Designing a minibinder against a Bacteroidota response regulator

The target is a response regulator from Bacteroidota, possibly just one domain of the protein.

Target sequence: MIKLLWIDDNLDHDLTEKRMALYMEDDIDPHFARDATEAYYRLREDAFDVVIVDLRLPPGPDDMWNEHRDNGVQKYGHVLLSIVKGEMNGHFQHLHATRFGVFTIEAVEENPGLFLPPINLPEANFKMKTHAYYEDAFLDFIRNLNGS

Starting binder, 63 residues: MKKIKIMSKEEKIKALAEKIVNKDILGGKEMKAYLDKNGYKFKSPKAKRIFIKEYLKLVKERQ

Structure prediction before any mutation:
């Protein structure tokens, strides 16, 4: 059983077919968050086998994002990953065995910071949404993350 | 001579989606629970895709 957190603000729109496909898999326990605030607190409070993040994620209502808003930050999925991976010896140490992936419309070349500290994302853990139009490629991405 | 209507695999999948929606089972978790309780299994990714598309279409029509 793969305990999955999928963090994306389009889960009820363009991603509805993929979301339904997750429910139909016997080996996946899907959980969802639709902004960086919800995702942050779910990651603080629970452990997951796989976490998938969209880079273009809204911050949500919490004041923790106020300085980022004031500085014009647009990619709260990136910010969220930086915070979580930067605190793996602290608030997020319960996620030490968790595999993190990025599933986004953006190209890898637009996001070189993902592959640097503190995130250190393996290149195999990045998937463009345009490269997984059908659900089977997305399911393969999840299972490959879990087996990595 | 008996006349028997043979439904295609696709037609059977769509009938299942309609049956579930007609029972007011409109959420993904509840839909999966119904499929499991009644022993429905899909053998291929294509079959799952046909079911999901029809299920979502019928749910949207109820809105």
């Amino acid at each position: 059983m793969i305990k999955l957190l999928w963090i994306d603000d389009n889960l009820d729109h363009d991603l509805t077919e993929k979301r339904m496909a997750l429910y139909m898999e016997d080996d996946i326990d899907p959980h969802f968050a639709r902004d960086a605030t919800e995702a942050y607190y779910r990651l603080r409070e629970d452990a997951f086998d796989v976490v998938i993040v969209d880079l273009r994620l809204p911050p949500g209502p919490d004041d923790m994002w106020n300085e980022h808003r004031d500085n014009g930050v647009q990619k709260y999925g990136h910010v969220l990953l930086s915070i979580v991976k930067g605190e793996m010896n602290g608030h997020f140490q319960h996620l030490h065995a968790t595999r993190f992936g990025v599933f986004t419309i953006e190209a890898v070349e637009e996001n070189p910071g993902l592959f640097l500290p503190p995130i250190n994302l393996p290149e195999a853990n990045f998937k463009m949404k345009t490269h997984a139009y059908y659900e089977d490629a997305f399911l393969d991405f999840i299972r490959n993350l879990n087996g990595s | 001579m008996k006349k028997i209507k043979i439904m295609s695999k696709e037609e059977k999948i769509k009938a299942l989606a309609e049956k579930i929606v007609n029972k007011d089972i409109l959420g993904g978790k509840e839909m999966k629970a119904y499929l499991d309780k009644n022993g429905y299994k899909f053998k291929s990714p294509k079959a799952k895709r046909i079911f999901i598309k029809e299920y979502l279409k019928l749910v949207k029509e109820r809105q």

The site centers on a target helix bearing Thr16, Glu17, Arg19, Met20, Ala21, Tyr23 and Met24. Glu25 and Asp26 follow in a loop, and Tyr134 and Glu135 lie nearby.

Every structure and binding effect described here is computed, not measured. Each variant is compared with the baseline, the best design so far. Mutated residues are always the binder's, and the partners they touch are the target's.

1. Problem: What does K41S+R49E+F51L+Y55E do? Loop residue Lys41 forms a salt bridge with Asp26. In helix 3, Arg49 lies against Tyr134, Phe51 meets Met24, and Tyr55 grazes Met20. Solution: It is predicted to destabilize the complex severely, and no reliable pose emerges. Trading two positive charges and an aromatic ring for serine and glutamates probably suits this acidic, partly greasy site poorly.

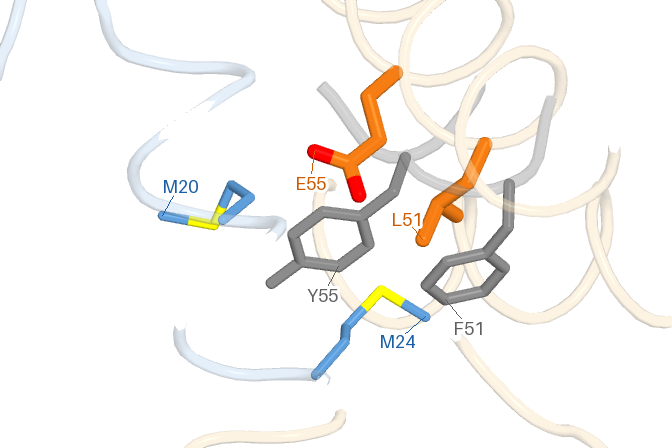
Y55E and F51L near Met20 and Met24, with old side chains gray, new ones orange and target residues blue. These views use one predicted model apiece and draw its polar contacts as dashes; a bond that most other predictions lack is treated as absent in the text.

2. Problem: How does E18K+K29W+K43A+R62A fare? Only Lys29, in helix 2, has a steady partner, Tyr23. Solution: Predicted binding is greatly reduced, and the binder's placement is uncertain. Tryptophan may be too bulky beside Tyr23, though the other mutations could contribute.

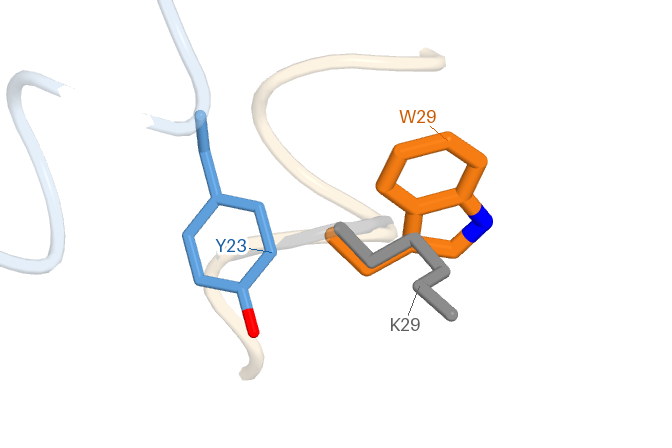
K29W beside target Tyr23.

3. Problem: What follows from D24G+G27E+K29Q+I52V? Loop residues Asp24 and Gly27 make no lasting contact, Lys29 rests on Tyr23, and Ile52 in helix 3 covers Glu17, Met20, Ala21 and Met24. Solution: This is a predicted loss. Without a dependable pose, the contacts cannot say which mutation is responsible.

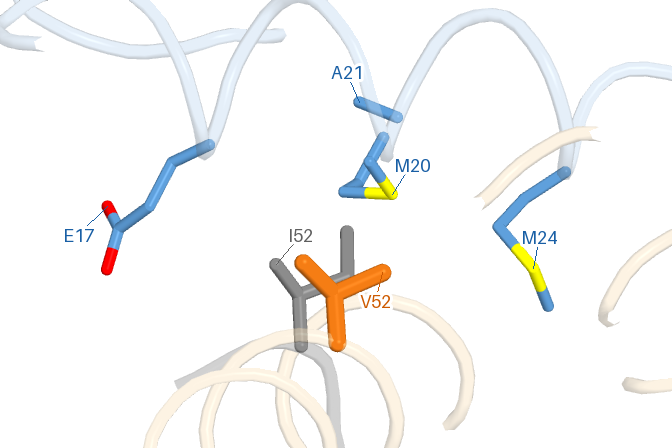
I52V with target Glu17, Met20, Ala21 and Met24.

4. Problem: What about L56V alone? Leu56 in helix 3 sits against Thr16, Glu17 and Met20. Solution: It is predicted to stabilize the complex greatly and becomes the baseline. Val56 keeps the same partners, while Met20 now meets the binder's Met31 instead of its Ile52. The shorter side chain may let the helices settle together more comfortably.

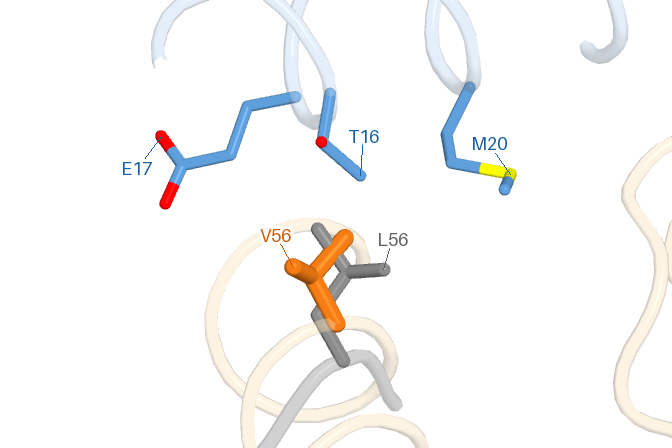
L56V facing target Thr16, Glu17 and Met20.

5. Problem: How does K29F+K32Y+F42T+K48M compare? Lys29 touches Tyr23, and loop residue Phe42 touches Met24. Lys32 in helix 2 contacts both and pairs with Asp26, while Lys48 in helix 3 contacts Met24 and pairs with Glu25. Solution: The set is predicted to be very damaging, with no clear docking. It removes two salt-bridging lysines and a ring beside Met24, any of which could matter.

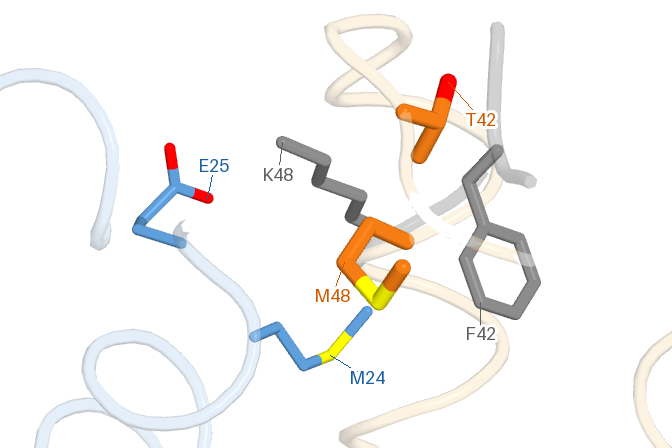
F42T and K48M near target Met24 and Glu25.

6. Problem: What is the effect of E18K+D24G+K29R+V56L? Glu18 and Asp24 have no steady partners, Lys29 leans on Tyr23, and Val56 meets Thr16, Glu17 and Met20. Solution: Predicted binding is reduced. Arg29 keeps Tyr23 and adds a salt bridge to target Asp29 and a hydrogen bond to the backbone of target Pro30. However, the binder's Met31 leaves Met20 and its Arg49 loses a salt bridge with Asp136. Restoring leucine, already the poorer choice at 56, probably outweighs the added bonds.

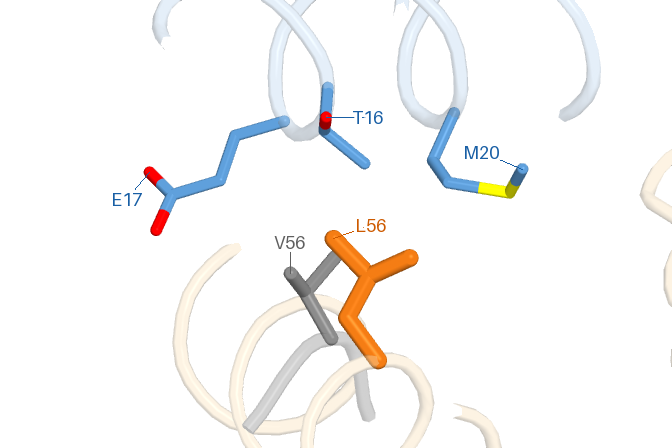
V56L against target Thr16, Glu17 and Met20.

7. Problem: Where does K32R+D36L+F42Y+F51T lead? Lys32 contacts Tyr23, Met24 and Asp26, and Asp36 in helix 2 sits near the like-charged Asp26. Phe42 and Phe51 both meet Met24. Solution: The result is a large predicted loss, with the binder docked differently. Leu36 reaches Met24, Tyr42 hydrogen-bonds to Glu25, and Arg32 bonds to the Met24 backbone but has no salt bridge with Asp26. Thr51 leaves Met24 and only brushes Thr130, suggesting that the phenylalanine helped hold the original arrangement.

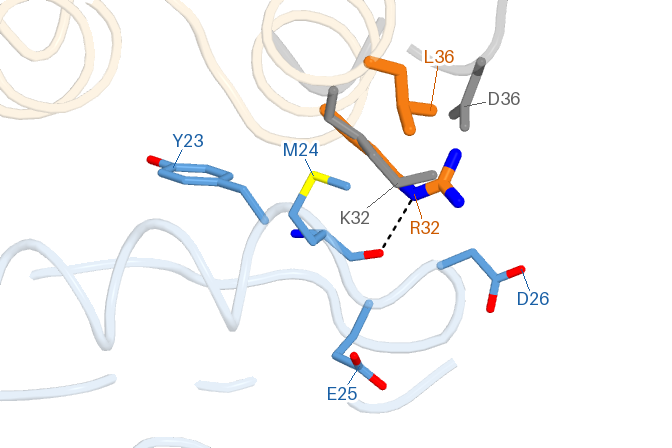
K32R and D36L around target Tyr23, Met24, Glu25 and Asp26.

8. Problem: What happens with K32G+F51V+K53E+K60H? Lys32 engages Tyr23, Met24 and Asp26, and Phe51 meets Met24. In helix 3, Lys53 skims Glu17, and Lys60 skims His13 and Thr16. Solution: Predicted binding falls sharply, and no pose is trustworthy. Glycine cannot pair with Asp26 and tends to loosen helices, while Glu53 may repel Glu17.

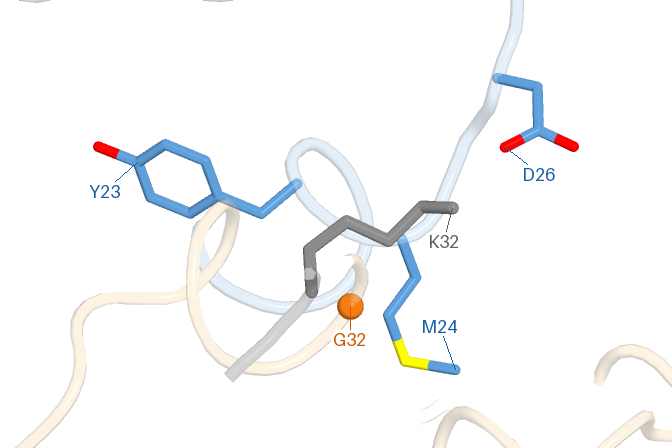
K32G beside target Tyr23, Met24 and Asp26.

9. Problem: How does F42Y+F51Y+I52P+K60L turn out? Both phenylalanines lie against Met24, Ile52 touches Glu17, Ala21 and Met24, and Lys60 grazes His13 and Thr16. Solution: It is predicted to destabilize the complex badly, leaving the docking unresolved. Proline may distort helix 3, and the added hydroxyls may fit poorly around the methionine.

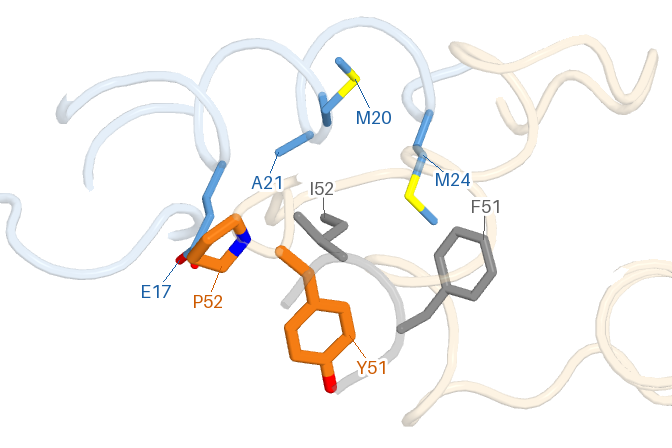
F51Y and I52P near target Glu17, Met20, Ala21 and Met24.

10. Problem: What does I52M do by itself? Ile52 contacts Glu17, Ala21 and Met24. Solution: It is predicted to be highly damaging. Met52 trades Ala21 for Met20, while the binder's Met31 loses Met20 and its Lys48 loses Met24. A long, flexible side chain seems to disturb neighboring contacts where a compact, branched one fits.

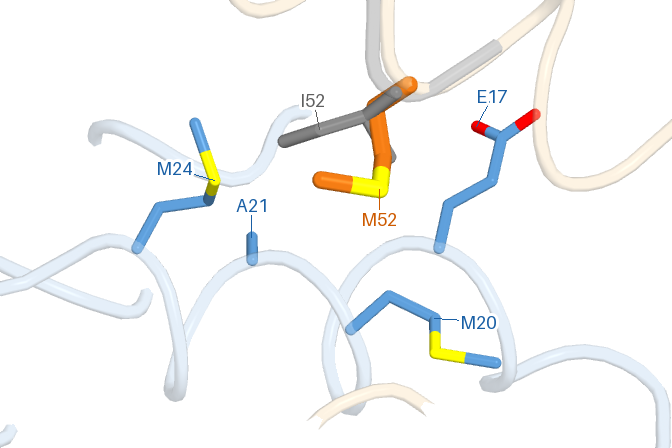
I52M among target Glu17, Met20, Ala21 and Met24.

11. Problem: What comes of M1S? Met1, at the binder's tip, has no regular target contact. Solution: It is predicted to be tolerated, with binding essentially unchanged, and the baseline stays. Ser1 also stays clear of the target, which likely explains the indifference.

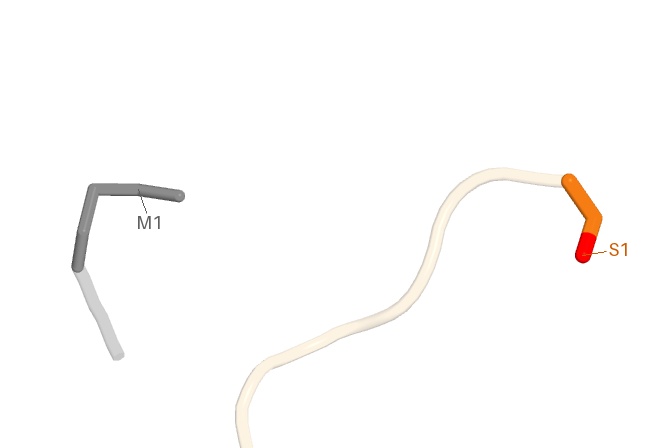
M1S, with no target residue near enough to draw.

12. Problem: How does G27E+K29P+K32R+R62A perform? Gly27 and Arg62 lack steady partners, Lys29 touches Tyr23, and Lys32 contacts Tyr23, Met24 and Asp26. Solution: Predicted binding is improved, and all four mutations join the baseline. Pro29 rests on Tyr23, and Arg32 keeps the Asp26 salt bridge while hydrogen-bonding to the Tyr23 and Met24 backbones. The binder's Leu35 gains Met24 and its Asp36 no longer crowds Asp26, though its Met31 loses Met20 and its Lys48 loses Met24. Arginine may cap the end of the target helix, and proline may steady the start of helix 2, but neither is tested alone.

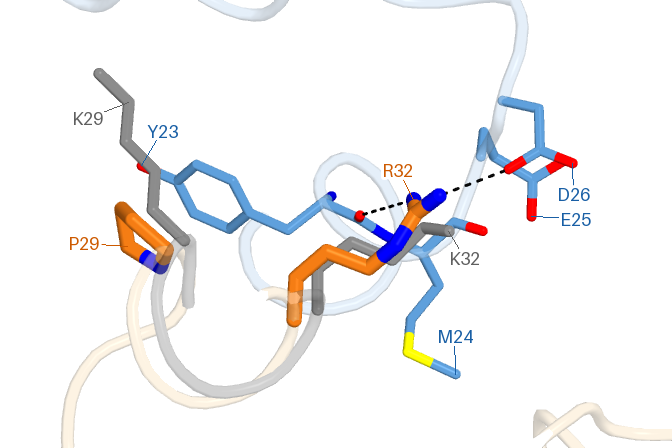
K32R and K29P by target Tyr23, Met24, Glu25 and Asp26.

13. Problem: What results from E27N+R32S+F51Y+V56A? Glu27 has no steady partner, Arg32 bonds to Tyr23, Met24 and Asp26, and Phe51 meets Met24. Val56 covers Thr16, Glu17 and Met20. Solution: A steep loss is predicted, without a convincing pose. Serine lacks arginine's reach and charge, and alanine may leave a gap at 56.

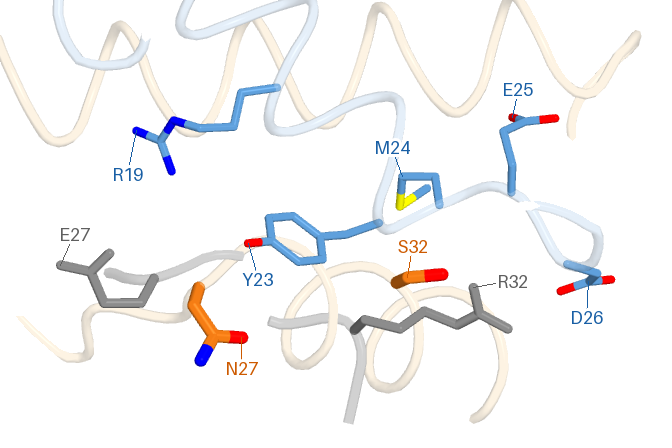
R32S and E27N near target Arg19, Tyr23, Met24 and Asp26.

14. Problem: What does D24G+L26Y+I52V+L58A bring? Asp24 and Leu58 make no lasting contact, loop residue Leu26 brushes Met20, and Ile52 touches Glu17, Ala21 and Met24. Solution: It is predicted to be advantageous and becomes the baseline. Val52 keeps Glu17 and Ala21 and trades Met24 for Met20, while Tyr26 still only brushes Met20. The binder's Lys48 regains Met24, and its Arg32 loses the bond to that residue's backbone. Compact valine may nest well here, but I52V and D24G also appeared in variant 3, so any benefit may depend on their companions.

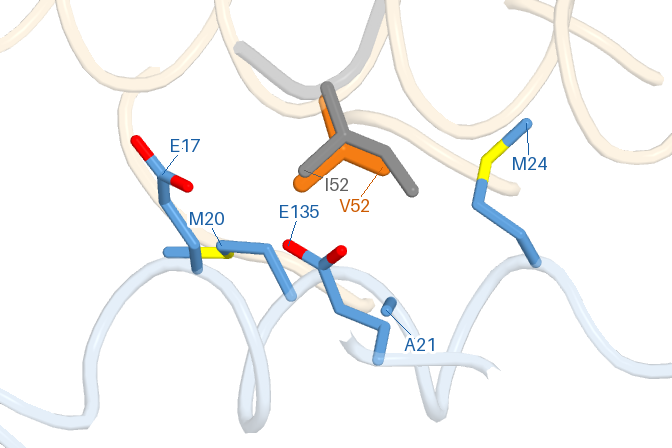
I52V with target Glu17, Met20, Ala21, Met24 and Glu135.

15. Problem: How does Y26W+R32Y+R49H+Y55R compare? Tyr26 skims Met20, Arg32 bonds to Tyr23 and Asp26, Arg49 grazes Tyr134 and Glu135, and Tyr55 now lies against Met20. Solution: Predicted binding is much reduced, with no settled placement. Losing the charge that faces Asp26 and placing one beside nonpolar Met20 are both plausible causes.

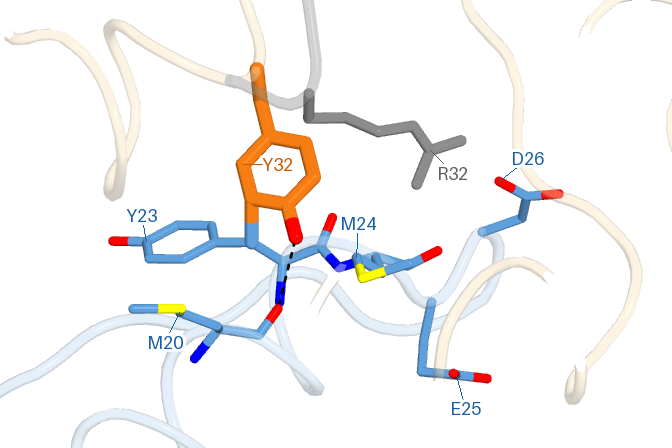
R32Y near target Met20, Tyr23, Met24 and Asp26.

16. Problem: What is the outcome of G28W+F42Y+R49K+V52T? Gly28 in helix 2 lightly touches Met20 and Tyr23, and Phe42 meets Met24. Arg49 skims Tyr134 and Glu135, and Val52 contacts Glu17, Met20 and Ala21. Solution: It is predicted to destabilize the complex heavily, and the pose is doubtful. Tryptophan may not fit in glycine's space, and threonine puts a hydroxyl into a largely nonpolar contact.

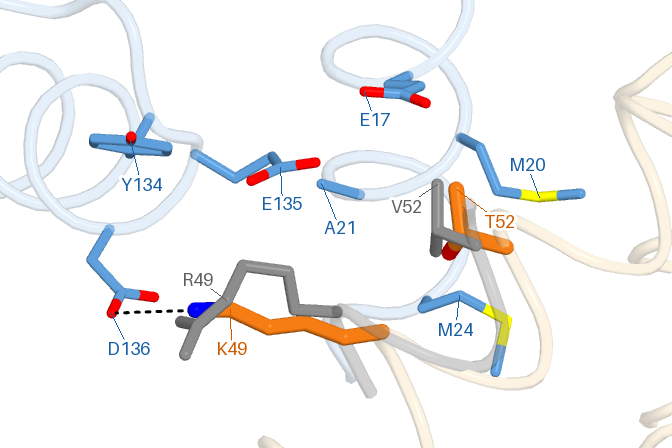
V52T and R49K near target Glu17, Met20, Ala21, Tyr134 and Glu135.

17. Problem: What about G28Q+L35G+K48R+Y55R? Gly28 brushes Met20 and Tyr23, Leu35 in helix 2 meets Met24, Lys48 contacts Met24 and pairs with Glu25, and Tyr55 covers Met20. Solution: This is a major predicted loss, with no credible docking. Removing nonpolar cover from both target methionines probably contributes.

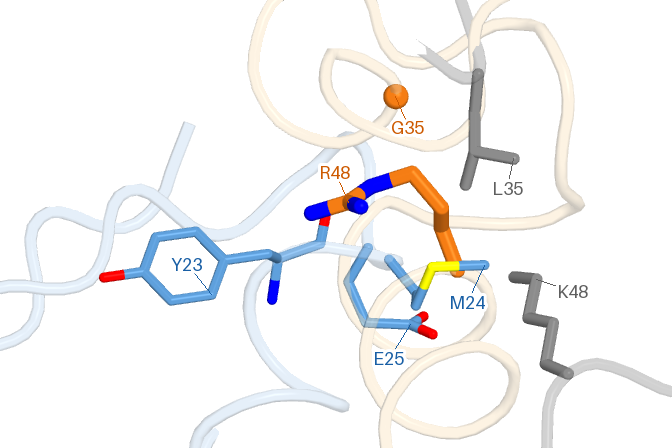
K48R and L35G near target Tyr23, Met24 and Glu25.

18. Problem: What does K3P+K12D+R32Q+K60A do? The three lysines have no steady partners, while Arg32 lies on Tyr23, bonds to its backbone and pairs with Asp26. Solution: The variant is predicted to be very damaging. Gln32 keeps both Tyr23 interactions but loses the salt bridge, and the binder's Val52 slips off Met20. That suggests charge matters at 32, although losing three lysines may also weaken attraction to the acidic target.

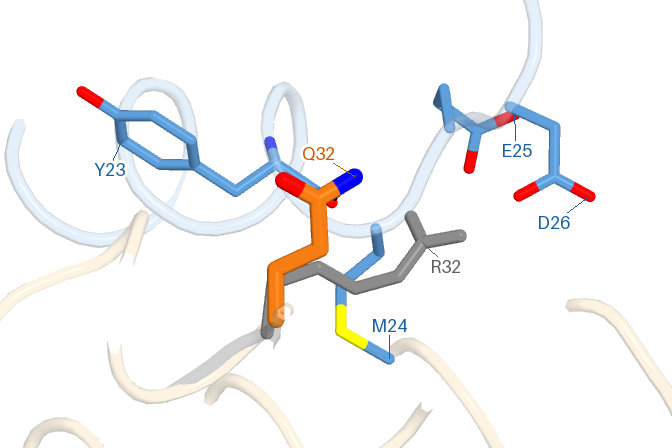
R32Q beside target Tyr23, Met24, Glu25 and Asp26.

The best design is variant 14, carrying D24G+L26Y+G27E+K29P+K32R+I52V+L56V+L58A+R62A. Its predicted binding is far better than the starting binder's, and its interface is modelled with confidence.

Final binder: MKKIKIMSKEEKIKALAEKIVNKGIYEGPEMRAYLDKNGYKFKSPKAKRIFVKEYVKAVKEAQ

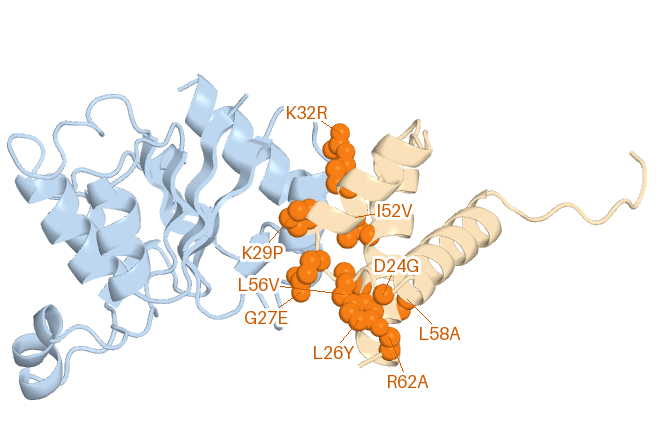
The final complex, with the target pale blue, the binder pale orange and side chains that differ from the start as orange spheres.

The predictions favor a binder that surrounds target Met24 with nonpolar side chains, here Met31, Leu35, Phe42 and Phe51, and lays Tyr55 on Met20 and Pro29 on Tyr23. They favor compact, branched residues at binder positions 52 and 56, facing the target's Thr16, Glu17, Met20 and Ala21. At the acidic edge they favor long, positive side chains: Arg32 for Asp26 and the Tyr23 backbone, and Lys48 for Glu25.

The clearest choices to avoid are methionine at 52 and leucine at 56, each compared through a single mutation. Variants that remove the charge at 32, replace Phe42 or Phe51, put a charge at 55 or enlarge Gly28 are also predicted to fare poorly, though always alongside other mutations.